# A minibinder against a bacterial HEPN domain

The target is a bacterial HEPN domain-containing protein, possibly represented here by just one domain. Every structure and outcome below is a computational prediction, with no measurement behind it.

Target sequence: MEDEIKGLSQYRLEKAKLDLEAAKLNYENNLYSQSINRSCYAVFHAVRALLSYERFDSKKHSGIISYFNLNYINAGKIDKKFSKILMSAEKIRINTDYLDFYIVSKEDTKKQIENAEEFIIEIENFIKSNYK

Starting design: EPWYRTPEEFLNAVARGVLKDEPEDKEEVLEAARRGDPLAALEVLRPYIPFDSEEDIEDAARAFRDGDADLFAAYLQPNMTPEQVEAAKEAAQ

Backbone model:
Amino acid sequence: MEDEIKGLSQYRLEKAKLDLEAAKLNYENNLYSQSINRSCYAVFHAVRALLSYERFDSKKHSGIISYFNLNYINAGKIDKKFSKILMSAEKIRINTDYLDFYIVSKEDTKKQIENAEEFIIEIENFIKSNYK
Amino acid sequence: EPWYRTPEEFLNAVARGVLKDEPEDKEEVLEAARRGDPLAALEVLRPYIPFDSEEDIEDAARAFRDGDADLFAAYLQPNMTPEQVEAAKEAAQ
């Protein structure tokens, strides 16, 4: 029961790290659209790794974001900066899915890799400190 | 168990909980929510729930118009105090 939750969380965190590495590889190959999408996936896998300890699941990204904001950001457990990273990832996902001509710059792509890396580090540290 | 299912329900809860001592502002937010005018509601709420940017206000308004209650709430929650969130939850019950 506790082992199953920890196992799911660890699996999702590893997925997040793999997505981040894919984002970096795509960036190095000037594949900025693919890179930025992988950075967004990484952020969502990381937050889902955390939320597994709450036994929370949602089919909608917005449900995941709202739960994280209420229970970790508003509750003062995680710095508001990380809410901005998560919200930015969702905004990018929406723009790339629904805008006919959404241009992804090298600079924006690099920023999202940095954001995703920072987010994963914070989530992993939080899990290690709060859920052993 | 979310204490809201629509953006209007969330906004009503916020107005009733956060603005309980501000009856004119409360009624203005409730009326704006009822008529589907999230920008008007958020403008009244701004002194109580400050946003970091005008872009966040526009994005929240878009989430409201799209009927995405969770995303709308996600834009407001980080700017609310824990006391304000609790008051909104209580008002929704």

The 93-residue binder lies against a helical surface of the target, mainly through its own helix 5. There, Asp70 rests against the target's Ser62, Gly63 and Ser66, Ala74 against Ile65, Ser66 and Met87, and Pro78 against Asn69 and Lys80. Gln77 hydrogen-bonds to the target's Ser66. Outside this helix, the binder's Asp52 forms salt bridges with the target's Lys80 and Lys84, while its Glu55 and Asp59 pair with Lys91.

Each mutant carries one or two replacements in the binder and is compared with the parent, meaning the best design so far.

## Around the target's Lys80 and Asn69

The first mutant has lysine in place of Asp52 and histidine in place of Pro78, and it scores far below the parent. The model cannot place it reliably on the target. Reversing the charge on loop residue 52 could set it against the target's Lys80 and Lys84, while histidine may fit poorly where proline meets Asn69. The two effects cannot be separated.

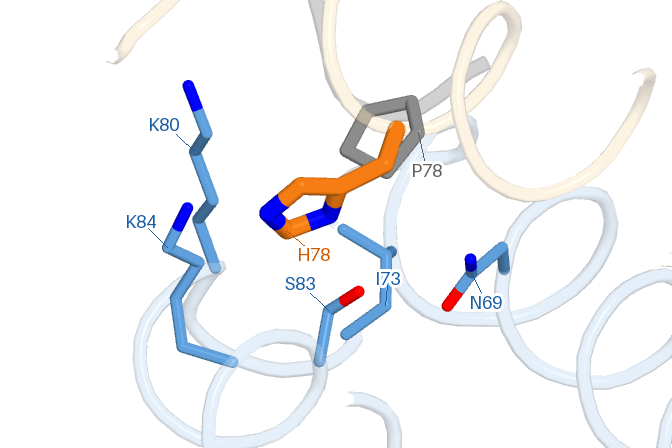
Histidine in place of Pro78, laid onto the parent's pose near the target's Asn69, Ile73 and Lys80, with the old side chain gray, the new one orange and target residues blue. Here and below, any dashes link polar atoms that lie close in one sampled model; the text follows the consensus of the predictions, so the two can differ.

With tyrosine in place of Asp52, the mutant scores about level with the parent, which is retained. The salt bridges to the target's Lys80 and Lys84 disappear, and tyrosine finds no lasting contact instead. These bridges seem dispensable here, perhaps because exposed charges are already well satisfied by water.

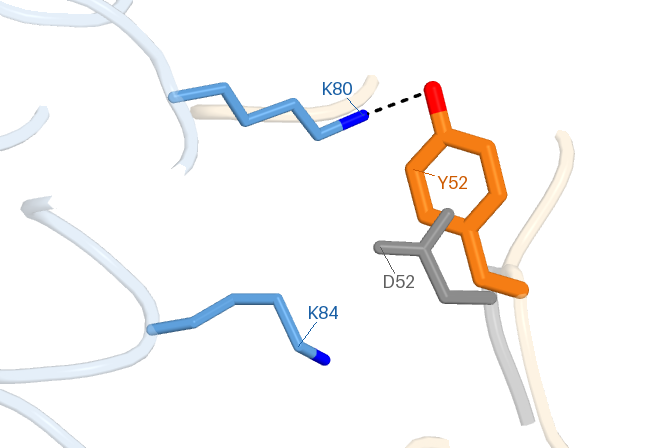
Tyrosine in place of Asp52, with the target's Lys80 and Lys84.

Glycine in place of Ala74, together with histidine in place of Thr81, is computed to be favorable. Glycine gives up alanine's packing against the target's Ile65, Ser66 and Met87 but keeps the backbone hydrogen bond to Asn69. Loop residue 81 only grazes the target's Asn74, before and after.

Nearby, the binder's Gln77 trades its hydrogen bond to Ser66 for contact with the target's Leu70, and Pro78 gains the target's Ile73 and Ser83. Removing a methyl group may let helix 5 settle differently, although neither replacement is tested alone. Both are carried forward in the new parent.

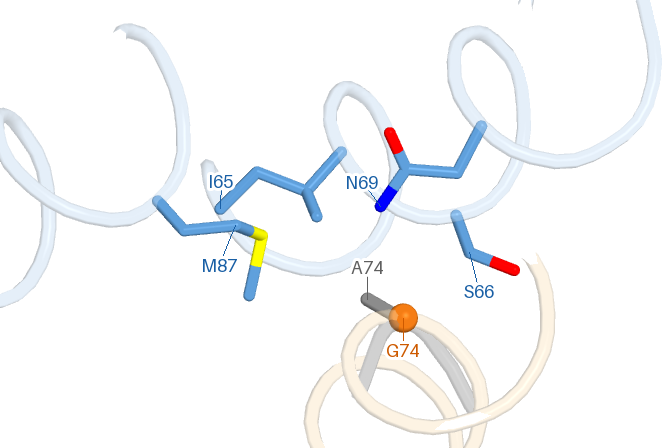
Glycine in place of Ala74, with the target's Ile65, Ser66, Asn69 and Met87.

A mutant with isoleucine in place of Pro78 and lysine in place of Ala87 underperforms in silico. Isoleucine keeps the target's Ile73 and Lys80 but exchanges Asn69 and Ser83 for Lys84 and Met87. Binder position 87, in helix 6, has no consistent contact in either form. Despite small gains elsewhere, the binder's Glu55 loses its salt bridge to Lys91, suggesting a shift across the interface.

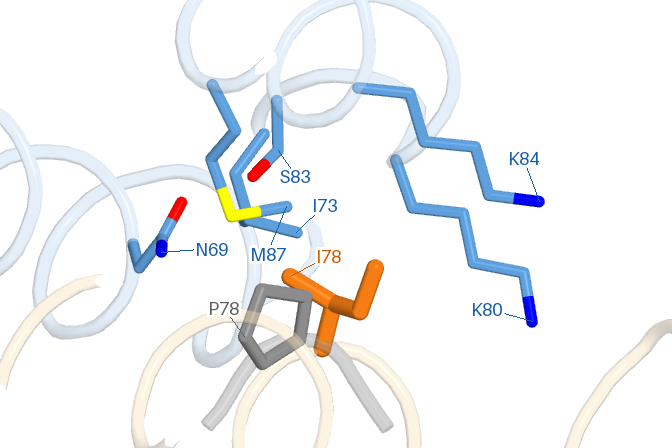
Isoleucine in place of Pro78, with target residues including Asn69, Ile73, Lys80 and Met87.

Combining glycine in place of Ala73 with alanine in place of Val85 is computed to be strongly unfavorable, and no dependable binding pose emerges. In the parent, Ala73 just brushes the target's Ser66 and Val85 leans on Asn74. Glycine could loosen helix 5, and alanine could leave a gap beside helix 6, so either may be responsible.

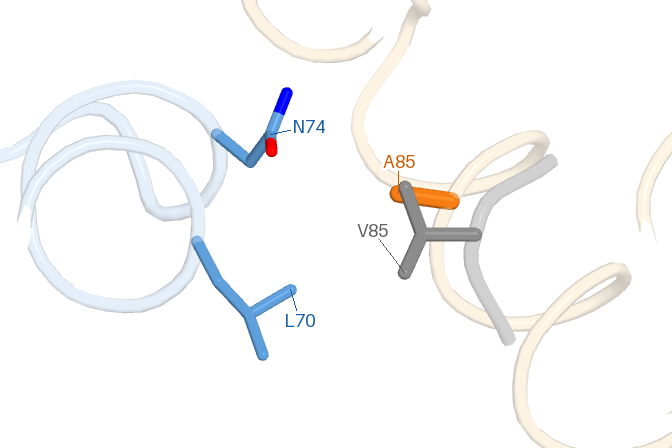
Alanine in place of Val85, with the target's Leu70 and Asn74.

Isoleucine in place of Pro78, now on its own, scores below the parent. The side chain reaches the target's Lys84 and Met87 but leaves Asn69, Lys80 and Ser83. The hydrogen bonds from the binder's Gly74 to Asn69 and from its Asp68 to Ser62 also vanish. Proline's compact ring probably seats helix 5 in a way that a larger, branched side chain cannot.

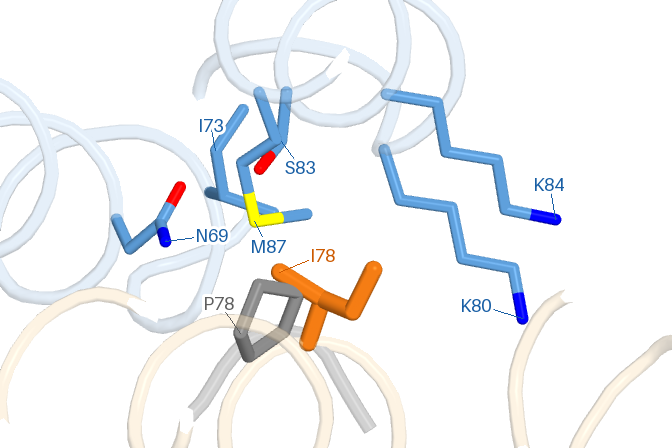
Isoleucine in place of Pro78 as a single replacement, with target residues including Asn69, Ile73, Lys84 and Met87.

## The Ser62 end of the site and the binder's periphery

Pairing phenylalanine in place of Tyr4 with glutamate in place of Asp70 is computed to be unfavorable. Phenylalanine lacks the hydroxyl through which this loop residue bonds to the target's Ser66. The longer glutamate keeps the target's Ser62 and Gly63 and gains a salt bridge to Lys60, but it too lets go of Ser66. The new bridge apparently does not make up for the losses, whichever matters more.

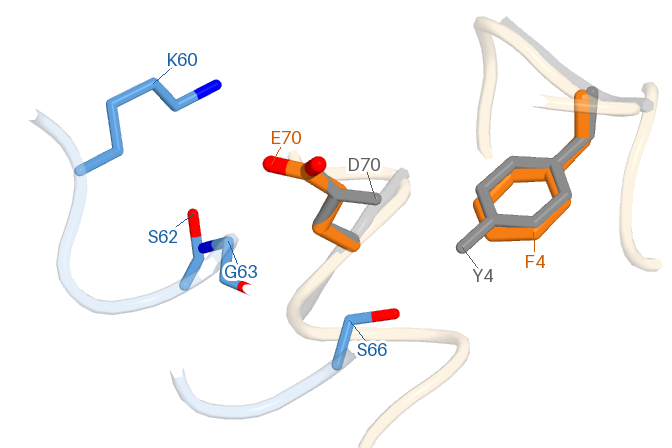
Glutamate in place of Asp70 and phenylalanine in place of Tyr4, with the target's Lys60, Ser62, Gly63 and Ser66.

Aspartate in place of Glu24 makes little difference in silico and is not kept. This helix 2 position has no steady partner on the target in either form, and the replacement preserves its charge.

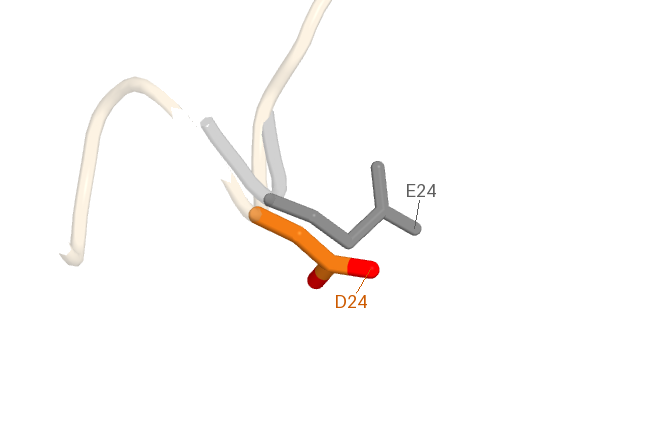
Aspartate in place of Glu24, with no target residue close enough to be drawn.

With asparagine in place of Asp68, the mutant scores far below the parent and its placement becomes uncertain. The aspartate, in the loop before helix 5, hydrogen-bonds to the target's Ser62. Asparagine is nearly the same size but is neutral and a weaker acceptor, which suggests that the carboxylate matters, either for that bond or for stabilizing the start of the helix.

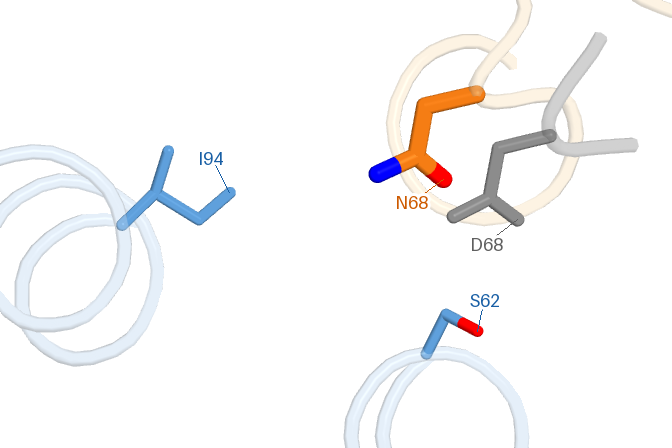
Asparagine in place of Asp68, with the target's Ser62 and Ile94.

## Helix 5 near the target's Met87, and the loop at Asp52

Glutamine in place of Leu71 underperforms badly in silico, leaving no trustworthy model of the complex. Leucine makes only glancing contact with the target's Ser62, Ile65, Met87 and Glu90, too little to explain so large a drop. A polar amide may be costly in these partly hydrophobic surroundings, or it may disturb the binder's own packing.

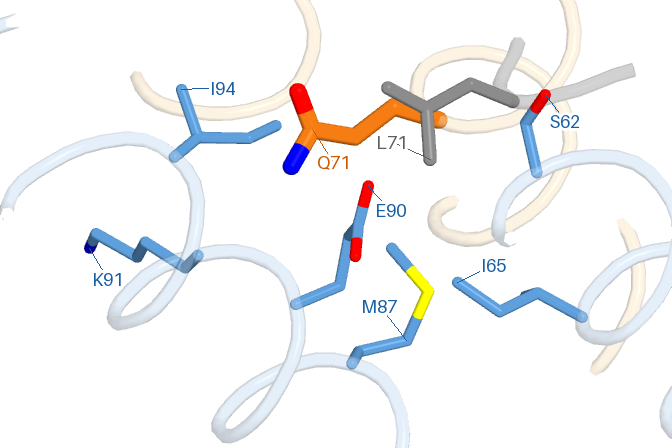
Glutamine in place of Leu71, with target residues including Ser62, Ile65, Met87 and Glu90.

The mutant with threonine in place of Asp52 and valine in place of Ala73 falls far below the parent in silico. Its position on the target is unresolved. Threonine cannot form salt bridges with the target's Lys80 and Lys84, and valine adds branched bulk to helix 5 near Ser66. The earlier tolerance of tyrosine at 52 casts some suspicion on valine, without isolating it.

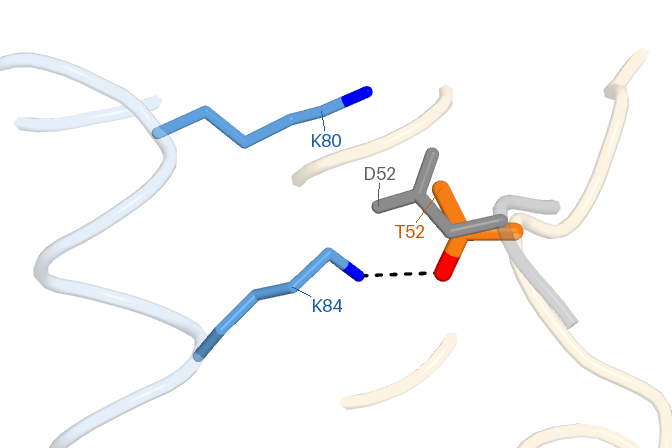
Threonine in place of Asp52, with the target's Lys80 and Lys84.

Tyrosine in place of Leu71 is computed to be highly unfavorable, again without a credible pose. Its ring may be too large for the space beside the target's Ile65 and Met87. Taken with glutamine, this suggests that the position needs both the size and the nonpolar character of leucine.

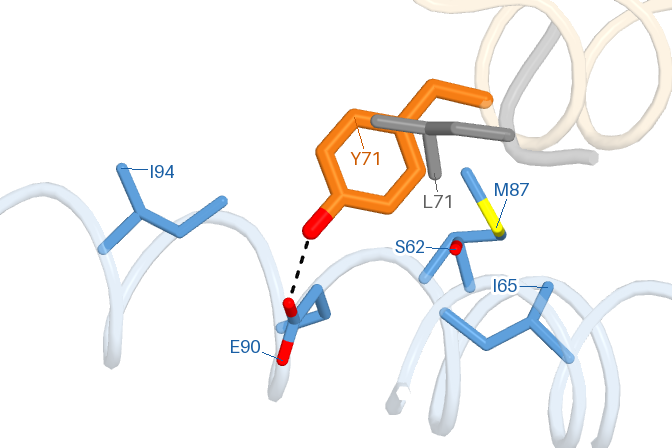
Tyrosine in place of Leu71, with the target's Ser62, Ile65, Met87, Glu90 and Ile94.

With glutamine in place of Asp52 and methionine in place of Tyr75, the design scores far below the parent, and the prediction settles on no clear binding mode. The pair removes both the charge facing the target's Lys80 and Lys84 and the aromatic ring lying against Met87. Flexible methionine may be a poor substitute for that ring, but this mutant cannot apportion the loss.

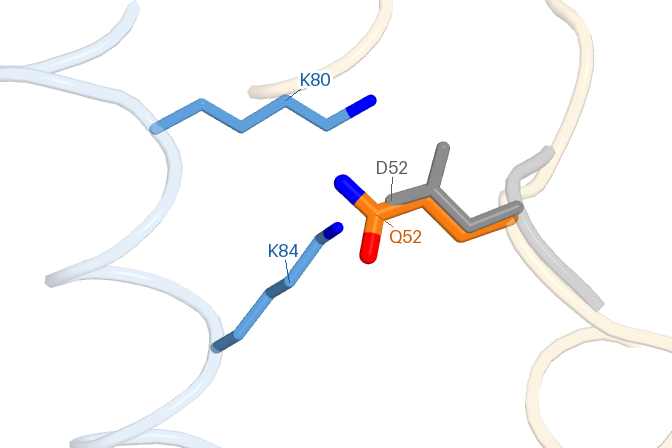
Glutamine in place of Asp52, laid onto the parent's pose beside the target's Lys80 and Lys84.

## Along the target's Ser66 to Asn74 helix and the neighboring lysines

Tyrosine in place of Gln77 outperforms the parent in silico by a wide margin. Glutamine's side chain rests only on the target's Leu70, whereas tyrosine lies across Ser66, Asn69 and Leu70, keeping the backbone hydrogen bond to Asn74. The binder's Pro82 also comes to rest on Asn74, while Asp52 loses some packing against Lys84. A broad, rigid ring probably covers this helical face better than a slender amide does. This mutant becomes the parent.

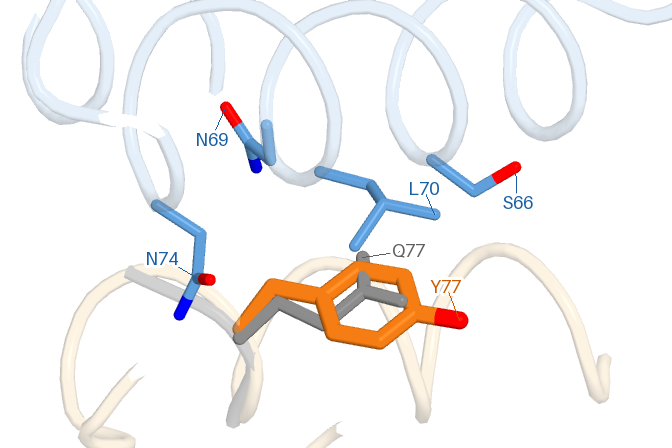
Tyrosine in place of Gln77, with the target's Ser66, Asn69, Leu70 and Asn74.

Arginine in place of Gly74 scores far below the new parent, and the binder can no longer be positioned with confidence. Glycine's backbone bonds to the target's Asn69, and even alanine here was already touching Ile65, Ser66 and Met87. There is probably no room for a long, charged side chain.

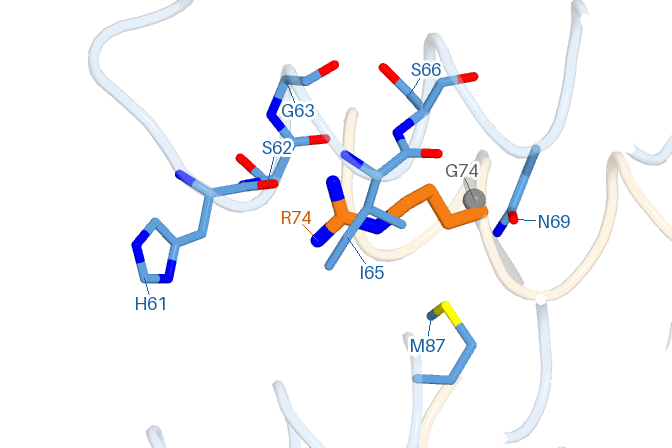
Arginine in place of Gly74, laid onto the parent's pose among target residues including Ile65, Ser66, Asn69 and Met87.

Glutamine in place of Asp52, this time alone, underperforms in silico. The salt bridges to the target's Lys80 and Lys84 give way to simple contact with Lys80, although the binder's Pro78 gains a backbone hydrogen bond to that lysine. Lost charge pairing may contribute, but tyrosine gave up the same bridges in an earlier parent at no evident cost. The contacts do not explain the difference.

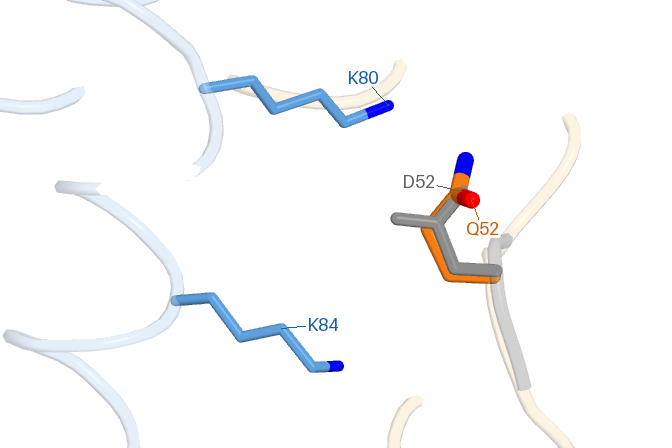
Glutamine in place of Asp52 as a single replacement, with the target's Lys80 and Lys84.

Aspartate in place of Glu55, accompanied by isoleucine in place of Val85, is computed to be unfavorable. The shorter acid on helix 4 loses its salt bridge and hardly reaches the target's Lys91. Isoleucine fits more closely against the target's Leu70 and Asn74 than valine now does, but the binder's Pro82 loses its contact with Asn74. Either replacement could account for the decline.

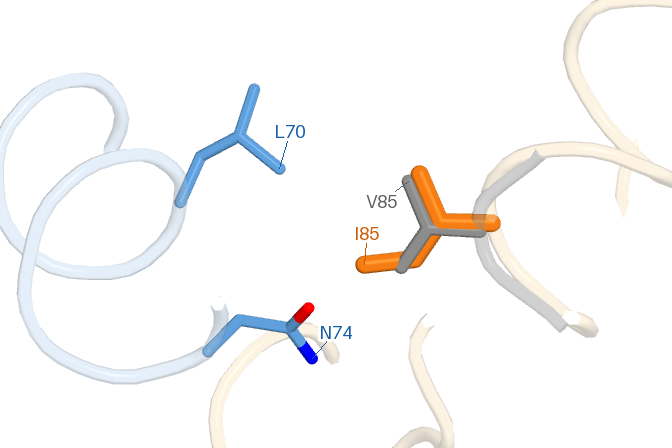
Isoleucine in place of Val85, with the target's Leu70 and Asn74.

Threonine in place of Val85 scores on a par with the parent and is not adopted. Where valine only skims the target's Leu70 and Asn74, the similarly shaped threonine touches and hydrogen-bonds to Asn74. The binder's Lys89 gains contact with Leu70, while Pro82 slips off Asn74, so gains and losses appear to cancel.

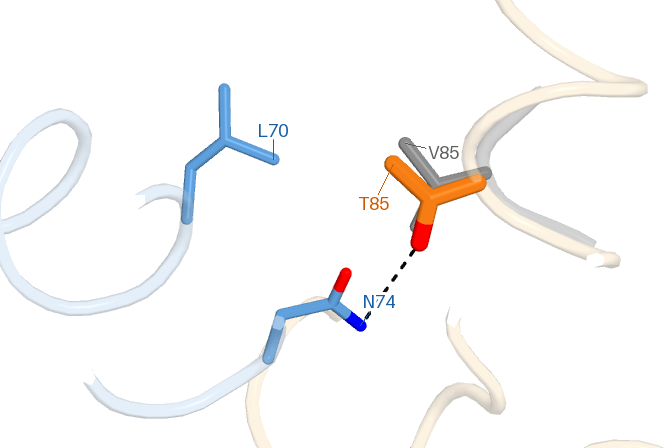
Threonine in place of Val85, with the target's Leu70 and Asn74.

## What the target wants from a binder

The best design overall has glycine in place of Ala74, tyrosine in place of Gln77 and histidine in place of Thr81. It scores far above the starting design, and its interface is predicted with confidence.

Final design: EPWYRTPEEFLNAVARGVLKDEPEDKEEVLEAARRGDPLAALEVLRPYIPFDSEEDIEDAARAFRDGDADLFAGYLYPNMHPEQVEAAKEAAQ

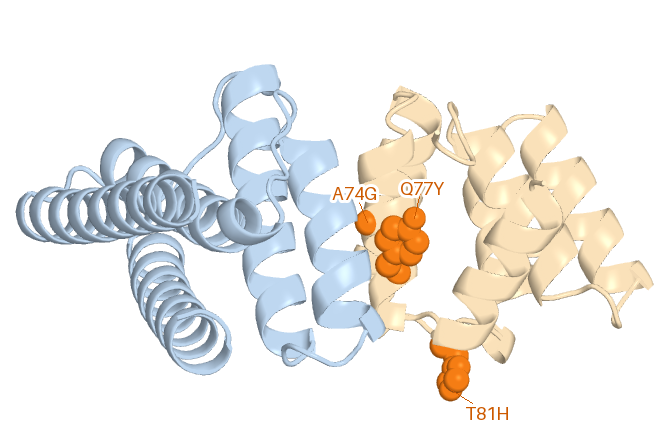
The final complex, with the target pale blue, the binder pale orange and the side chains that differ from the start shown as orange spheres.

The predictions favor a closely seated helix 5. The clearest gain comes from tyrosine at binder position 77, spread over the target's Ser66, Asn69 and Leu70. Position 74 appears to need a very small residue whose backbone can reach Asn69, though glycine's benefit is seen only together with His81. Proline is preferred at 78, against the target's Asn69, Ile73 and Lys80, as are leucine at 71 and aspartate at 68, the latter bonded to Ser62.

The best model also retains the binder's Asp70 against the target's Ser62, Gly63 and Ser66, and Tyr75 against Met87. Its Asp52 faces Lys80 and Lys84, while Glu55 and Asp59 meet Lys91. Acids suit these lysines, although the case for Asp52 is mixed and the other residues here are never replaced singly. Binder position 85 accepts either valine or threonine.

The predictions argue against arginine's bulk at 74, a polar or aromatic substitute at 71, isoleucine at 78 and removal of the charge at 68. They also show that an added salt bridge or hydrogen bond need not improve a design when neighboring contacts are lost along the way.